Biochemist: The target is a hemerythrin-like domain-containing protein from Cohnella.

Target sequence: MVKLHVAINSIEPNEEMREWLLESSVARARQEHEALKEELRSIYDQACNVRNDREEKRLNREIRQLHDCVKLFMKHWAAHTKWEDSELYPQAATYLGAEPDLFMLMEQEYELADQYLRTFMRTLEKAEYPIGREEACKMTAYLIQAYAVLNNRFREEDEIMMDLTDRSNAYGF

Starting minibinder: SADALSRRIAVLRFLIRILYRHLDNNDELIAELRRDDGDGEFTQEYIDRLRAQNDRAEELIDAFRDAASFVRYLRRSQ

Predicted structure:
């Protein structure tokens, strides 16, 4: 009964409420992108350390730590993407009058970055310890590529969403 | 109404600007990938995908420009 009453009261949100919800979602997306970019930068720095490390014991300790960081990042990123698909993008599409092709174009790049991260994870799972420098350099190259893609795409999306909700935007909507 | 058509034009212009930004970002990323890569195999496949995305973005820009022209025509007809 309470749920039905609440649903009835929110059947017809006005344009002001939809705009407020979008602004709130954009703020959340920026905050989560900041956290994800920090994780991604840490992964990048660790990948560079692994590629430059000449001591086998330290290299193998570093790559195991890197594996844990990548696994955690992929979990956080997957949760973030799920929220974007279910909340942020539908709210933006409603606000823009249903122009979904733009968001589909942006999402294709995320699929490639996911492939790079998964290739790193699979390659490491098959590797026999201790891992040599040549193999470690090949594995971490996937992470360098994923960093380039994702860092650029998070920045681009943030810029788009900020422009969308900027009340002083040049487009007047 | 005229206000609704004006908003539609404004939205289309915003979408076109976003697509031009996307094109520029992809070109910048391609340049960065070429500087950074000693192994050409994975990098070239990704560059080819970015170029294909730019081709699709250009098609969308053309479509949005045509749509904006039509909406302007409708607005003048009111």
């Amino acid at each position: 009964m309470v749920k039905l009453h609440v649903a009835i009261n929110s059947i017809e949100p006005n344009e002001e409420m939809r705009e407020w919800l979008l602004e709130s979602s954009v703020a959340r997306a920026r905050q989560e992108h900041e956290a994800l970019k920090e994780e991604l930068r840490s992964i990048y720095d660790q990948a560079c350390n692994v590629r430059n490390d000449r001591e086998e014991k330290r290299l193998n300790r570093e790559i195991r730590q890197l594996h844990d960081c990548v696994k955690l990042f992929m979990k956080h990123w997957a949760a973030h993407t799920k929220w974007e698909d279910s909340e942020l993008y539908p709210q933006a599409a409603t606000y823009l009058g249903a122009e979904p092709d733009l968001f589909m174009l942006m999402e294709q790049e995320y699929e490639l970055a996911d492939q790079y991260l998964r290739t790193f994870m699979r390659t490491l799972e098959k590797a026999e310890y201790p891992i040599g420098r040549e193999e470690a350099c090949k594995m971490t190259a996937y992470l360098i590529q994923a960093y380039a893609v994702l860092n650029n795409r998070f920045r681009e999306e943030d810029e788009i969403m900020m422009d969308l909700t900027d009340r002083s935007n040049a487009y007047g909507f | 109404s005229a206000d609704a058509l004006s908003r539609r034009i404004a939205v289309l212009r915003f979408l076109i600007r976003i697509l031009y930004r996307h094109l520029d970002n992809n070109d910048e990323l391609i340049a960065e990938l070429r500087r950074d890569d000693g192994d050409g195999e994975f990098t070239q496949e990704y560059i080819d995908r970015l170029r294909a995305q730019n081709d699709r973005a250009e098609e969308l820009i053309d479509a949005f420009r045509d749509a904006a022209s039509f909406v302007r025509y409708l607005r003048r007809s009111q």

Structural biologist: All structures and effects on binding here are computed predictions, not measurements.

Biochemist: The binder's Asp36, in its first helix, has no steady target contact. Does D36N hurt binding?

Structural biologist: No, it is predicted to help greatly, and this variant becomes the current lead. Asn36 packs against the target's Ile144 and hydrogen-bonds to Gln145, which also gains bonds from the binder's Thr43 and Leu33 backbone. A neutral amide, able to donate hydrogen bonds, probably suits this uncharged patch better than a carboxylate.

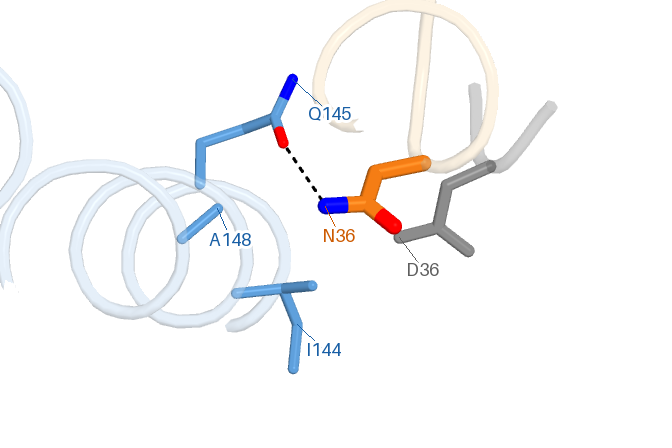
D36N beside target Ile144, Gln145 and Ala148, with the old side chain gray, the new one orange and target residues blue. In every panel, a dashed line is a polar contact in that particular model; only those that persist from model to model count as bonds in the text.

Biochemist: Leu29, in the same helix, rests against the target's Ala148, Val149 and Asn152. Is L29F likely to hurt the interaction?

Structural biologist: Yes, badly, by the prediction. Phe29 keeps only Ala148, and the binder's Glu32 and Leu33 lose their contacts too. The rigid ring probably fits poorly and displaces its neighbors.

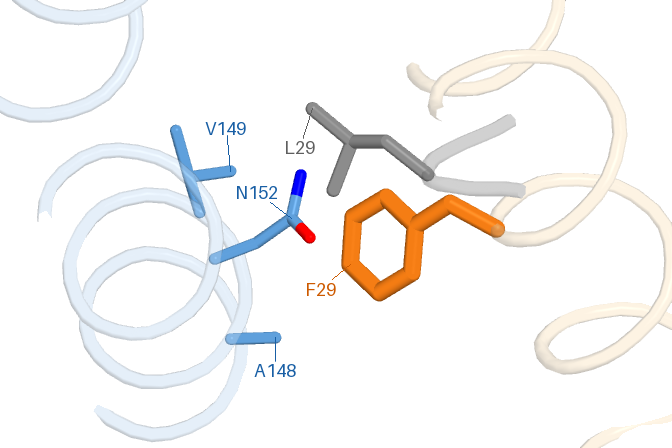
L29F with target Ala148, Val149 and Asn152.

Biochemist: Phe42, in the binder's second helix, touches the target's Tyr116 and Tyr142. Would F42L be a step backward?

Structural biologist: No, more like standing still in predicted binding, so Phe42 stays. Leucine reaches both tyrosines, suggesting that hydrophobic contact suffices without a ring.

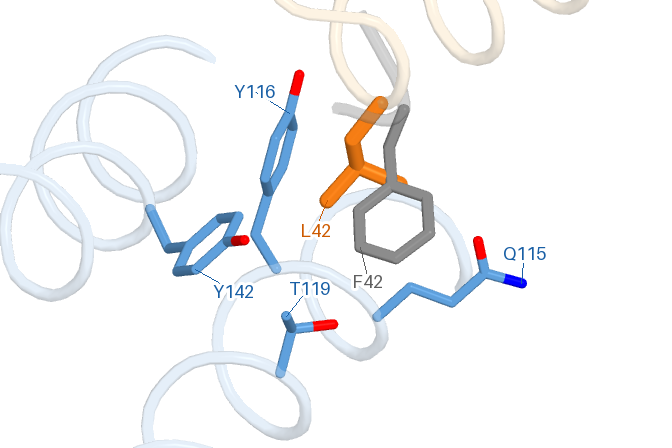
F42L with target Tyr116, Thr119 and Tyr142.

Biochemist: In the first helix, Phe14 contacts the target's Leu96, Asp163, Leu164, Tyr171 and Phe173. Arg21 forms a salt bridge to target Glu159, and Asn26 grazes Glu109. Would you expect F14V/R21H/N26Y to loosen the binder's hold?

Structural biologist: Yes, the modelled hold loosens sharply. The binder shifts, and Val14 touches only the target's Leu96 and Asn169. His21 trades the salt bridge for packing and a hydrogen bond to Asp163, while Tyr26 finds no steady partner. Losing the large ring is a plausible cause, but the swaps cannot be separated.

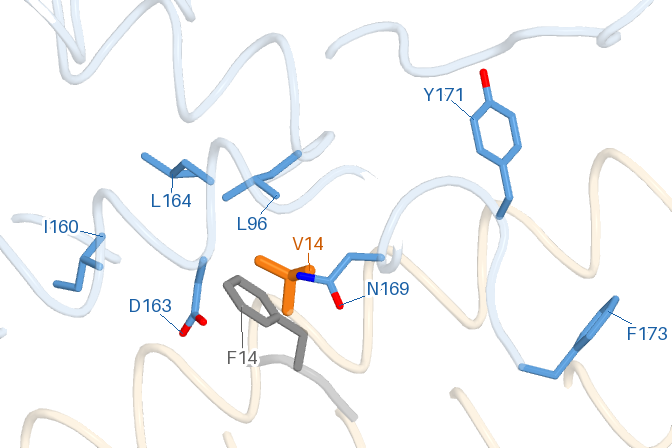
F14V with target Leu96, Leu164, Asn169, Tyr171 and Phe173.

Biochemist: The binder's Glu32 lies against the target's Ala148. Is E32G predicted to strengthen or weaken binding?

Structural biologist: It is predicted to weaken it greatly. Glycine loses that contact, and the binder's Leu33 and Asn36 lose packing on target Gln145 and Ile144. Glycine favors helices poorly, so it may unsettle this whole stretch.

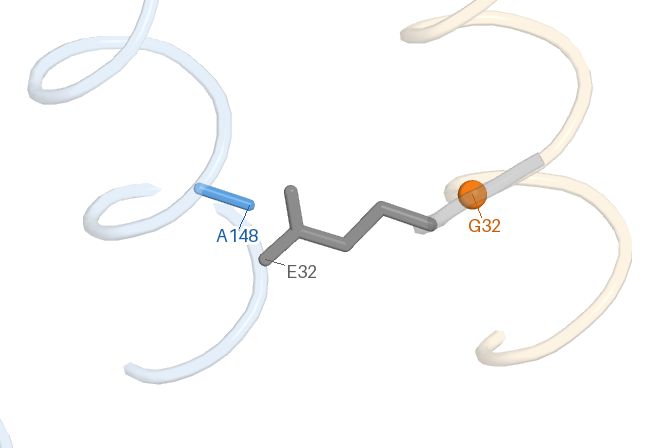
E32G with target Ala148.

Biochemist: The binder's Arg17 pairs with target Asp163 and touches Tyr171, while Asn36 holds Ile144 and Gln145. In the second helix, Gln53 hydrogen-bonds to target Gln108 and the Leu105 backbone. Rate R17K/N36L/Q53V: helps, hurts, or neutral?

Structural biologist: It hurts predicted binding. Lys17, Leu36 and Val53 pack on the target's Tyr171, Ile144 and Leu105 respectively, but their predecessors' polar bonds are gone. That collective loss may explain the decline, though no single swap can be blamed.

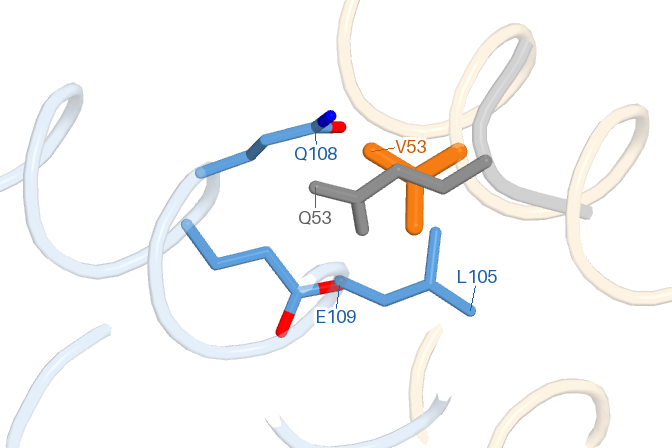
Q53V with target Leu105, Gln108 and Glu109.

Biochemist: Back to the binder's Asn26, which only brushes target Glu109. Does N26K hurt binding?

Structural biologist: No, predicted binding is essentially unchanged, and we keep Asn26. Lysine is just as loosely engaged, forming no salt bridge despite the opposite charge nearby.

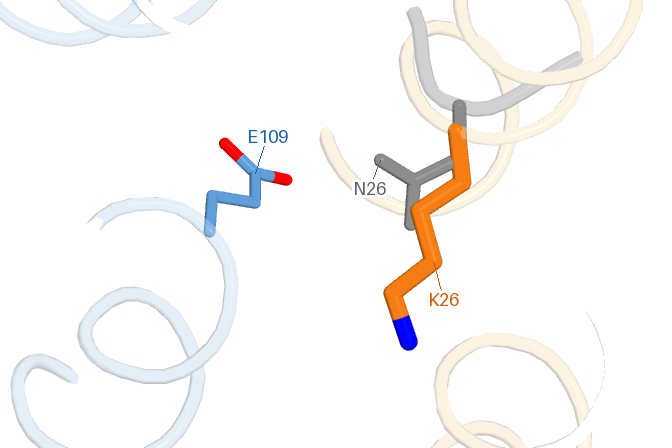
N26K with target Glu109.

Biochemist: Arg13, in the first helix, leans on the target's Tyr171. Is R13N likely to hurt the interaction?

Structural biologist: No, the modelled interaction stays about the same, and the swap is left out. The shorter asparagine has no steady contact, so Arg13's packing seems dispensable.

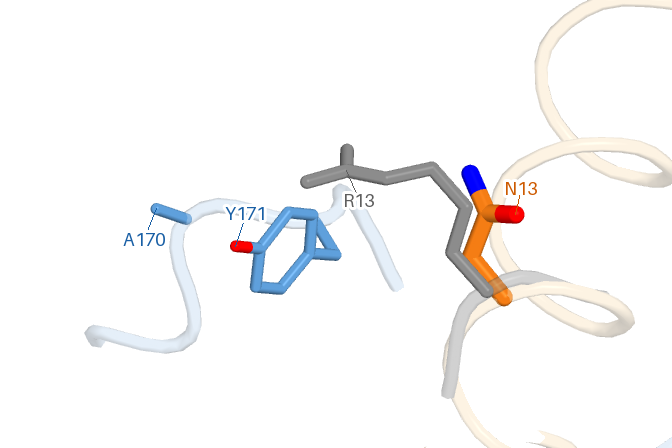
R13N with target Ala170 and Tyr171.

Biochemist: The binder's Leu33 and Thr43 both bond to target Gln145, and Tyr46 packs against Leu112 and Tyr116. Would L33F/T43I/Y46L be a step backward?

Structural biologist: Yes, predicted binding worsens greatly. Leu46 keeps both partners, but Phe33 moves to the target's Ala148 and Ile43, lacking a hydroxyl, hardly reaches Gln145. The binder's Asn36 loses its hold too. I suspect the broken network around Gln145, without singling out one swap.

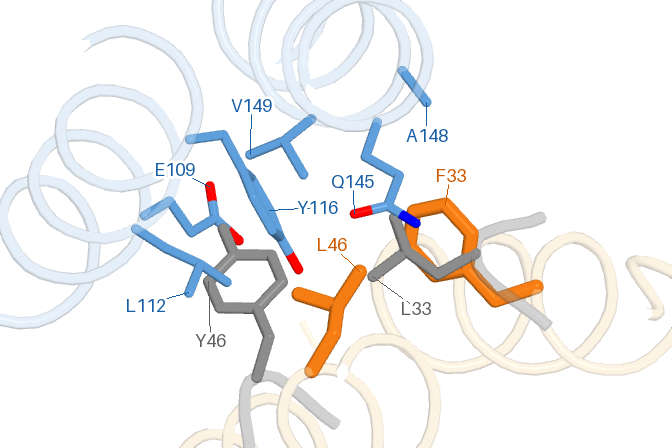
Y46L and L33F with target Leu112, Tyr116, Gln145 and Ala148.

Biochemist: Return to the binder's Leu29, against target Ala148, Val149 and Asn152. Would you expect L29Y to loosen the hold?

Structural biologist: Yes, it is predicted to loosen severely. The binder's placement is too uncertain to read contacts from. Together with phenylalanine, this suggests the site has little room for an aromatic ring.

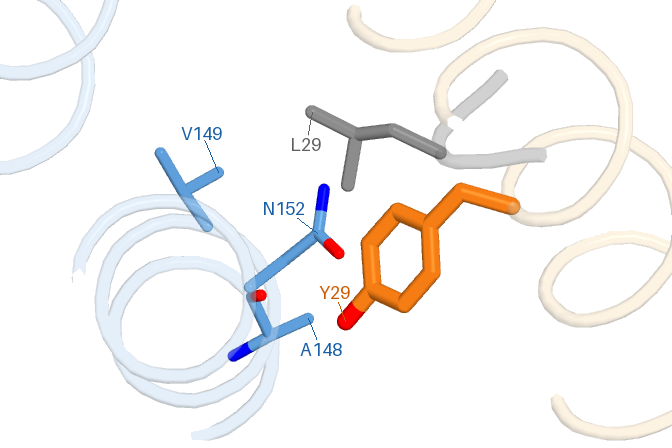
L29Y with target Ala148, Val149 and Asn152.

Biochemist: The binder's Asn25 skims target Asn152 and Glu156, Gln53 bonds to Gln108 and the Leu105 backbone, and Arg72 has no steady contact. Is N25S/Q53N/R72Q predicted to strengthen or weaken binding?

Structural biologist: It is predicted to strengthen it, and all three swaps join the current lead. Ser25 hydrogen-bonds to the target's Asn152, Asn53 keeps both bonds while packing on Leu105, and Gln72 remains unengaged. The binder's Asn26 also bonds to target Glu109. Shorter polar side chains may fit more closely, but the credit cannot be divided.

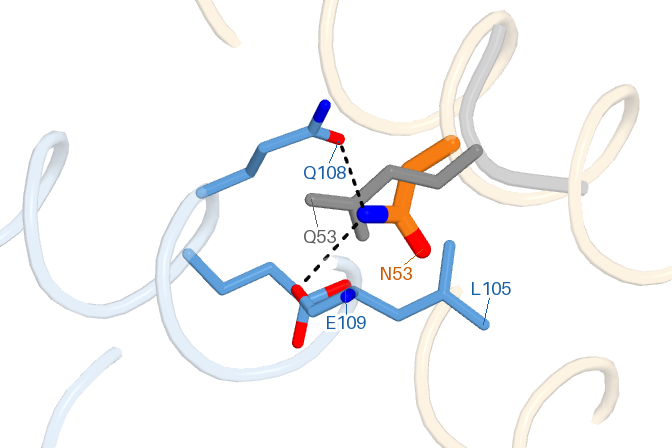
Q53N with target Leu105, Gln108 and Glu109.

Biochemist: Val11, early in the first helix, touches the target's Leu96. Rate V11F: helps, hurts, or neutral?

Structural biologist: It hurts, according to the prediction. Phe11 adds contact with target Phe173, but the binder's Arg7 loses its hydrogen bond to the backbone of target Tyr95. The added bulk may nudge this end of the helix out of position.

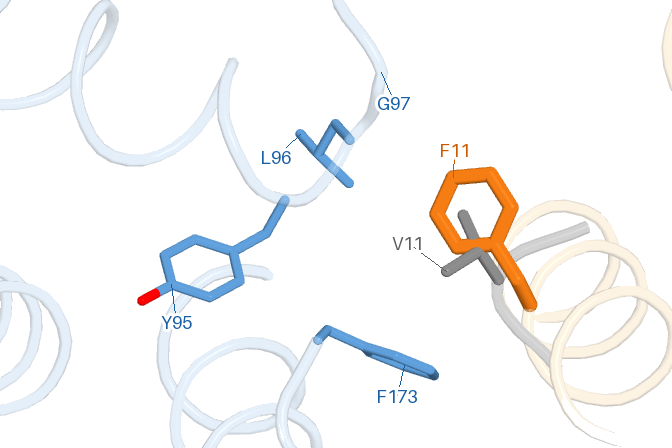
V11F with target Tyr95, Leu96 and Phe173.

Biochemist: The neighboring Ala10 makes only glancing contact with target Tyr171. Does A10M hurt binding?

Structural biologist: No, computed binding hardly changes, so alanine stays. Methionine does pack on Tyr171, but extra contact there apparently adds little.

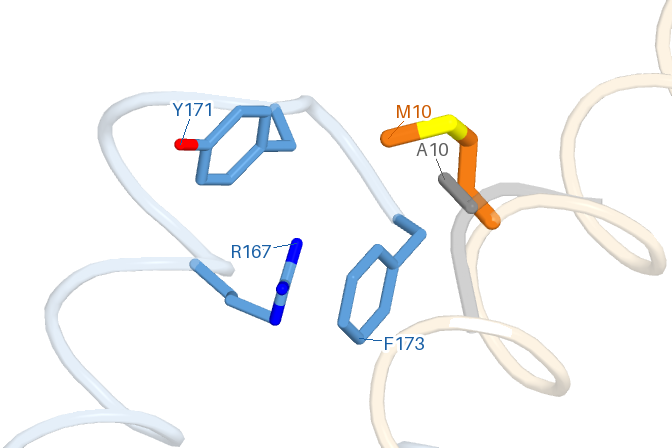
A10M with target Arg167, Tyr171 and Phe173.

Biochemist: In the current lead, the binder's Arg21 forms a salt bridge with target Asp163. Is R21K likely to hurt the interaction?

Structural biologist: No, it is expected to stay much the same, and Arg21 remains. Lysine preserves the bridge, so either positive side chain seems adequate.

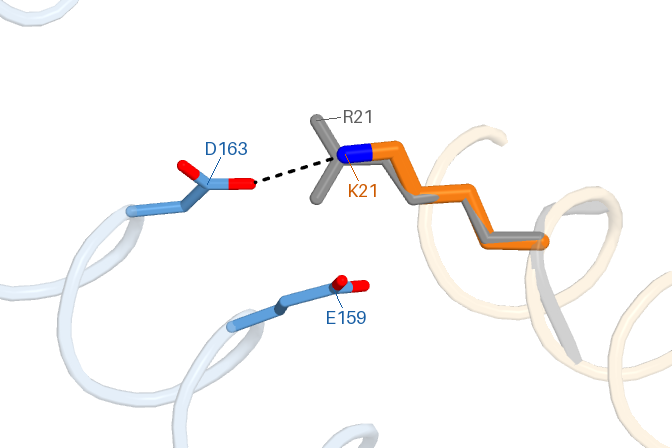
R21K with target Glu159 and Asp163.

Biochemist: Phe64, in the second helix, has no consistent target partner. Would F64R be a step backward?

Structural biologist: No, the prediction stands still, and the swap is not kept. Arg64 forms a salt bridge to the target's Glu99, but an exposed ion pair may gain little over contact with water.

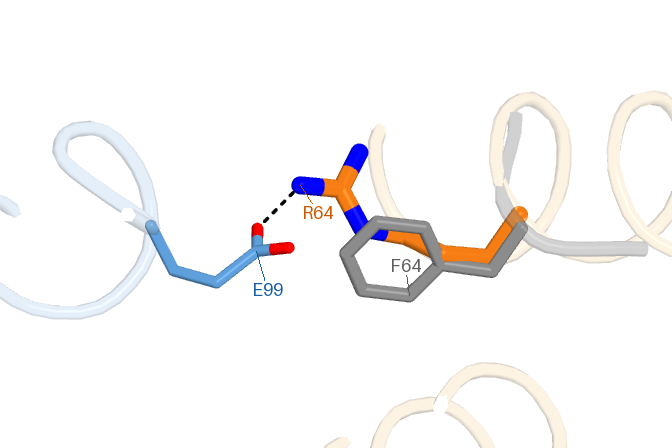
F64R with target Glu99.

Biochemist: The binder's Tyr46 now packs against target Leu112, Gln115 and Tyr116, and hydrogen-bonds to Gln115. Would you expect Y46I to loosen the hold?

Structural biologist: No, the predicted hold tightens, making this the current lead. Ile46 gives up Gln115 but keeps Leu112 and Tyr116. The binder's Phe42 regains target Tyr116, and its His22 bonds to Glu109. A compact hydrophobic side chain may let the helices settle closer. Leucine here came with two other swaps, so its own effect is unknown.

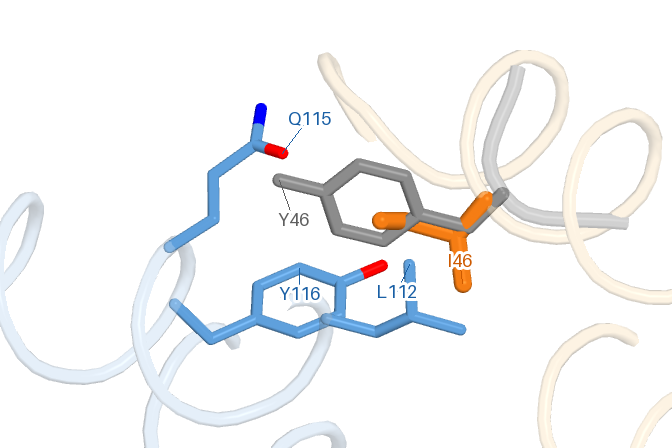
Y46I with target Leu112, Gln115 and Tyr116.

Biochemist: Which design comes out best overall?

Structural biologist: That one, carrying N25S/D36N/Y46I/Q53N/R72Q. Its interface is confidently modelled, and it is predicted to bind far better than the starting design.

Final sequence: SADALSRRIAVLRFLIRILYRHLDSNDELIAELRRNDGDGEFTQEIIDRLRANNDRAEELIDAFRDAASFVQYLRRSQ

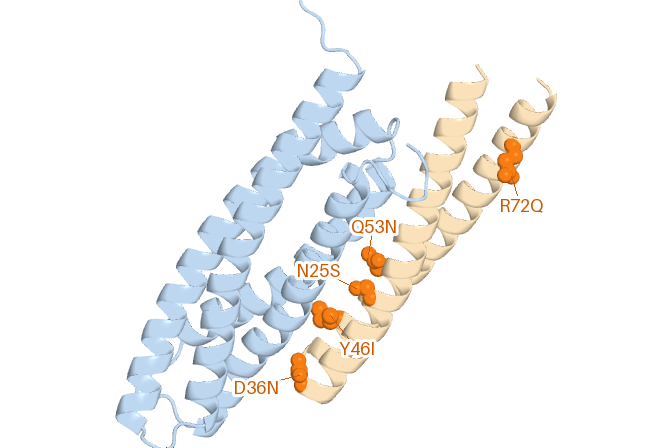
The final complex, with the target pale blue, the binder pale orange and side chains that differ from the start as orange spheres.

Biochemist: What does this target want from a binder?

Structural biologist: The predictions favor a close fit along the target's Ile144 to Asn152. On the binder, that means leucine at 29, a helix-friendly residue such as glutamate at 32, and asparagine at 36, bonding to target Gln145 alongside Thr43 and the Leu33 backbone.

They also favor compact isoleucine at binder position 46, against target Leu112 and Tyr116, with phenylalanine or leucine at 42. Short polar residues at 25 and 53 look suitable, though they are only assessed together. At the other end, the binder's Val11 and Phe14 cover the hydrophobic patch around target Leu96 and Phe173, and a positive residue at 21 meets Asp163.

The predictions argue against aromatic rings at binder position 29, phenylalanine at 11, glycine at 32, and combinations that strip away the bonds to target Gln145. Extra contacts from positions 10 and 64 bring no predicted gain.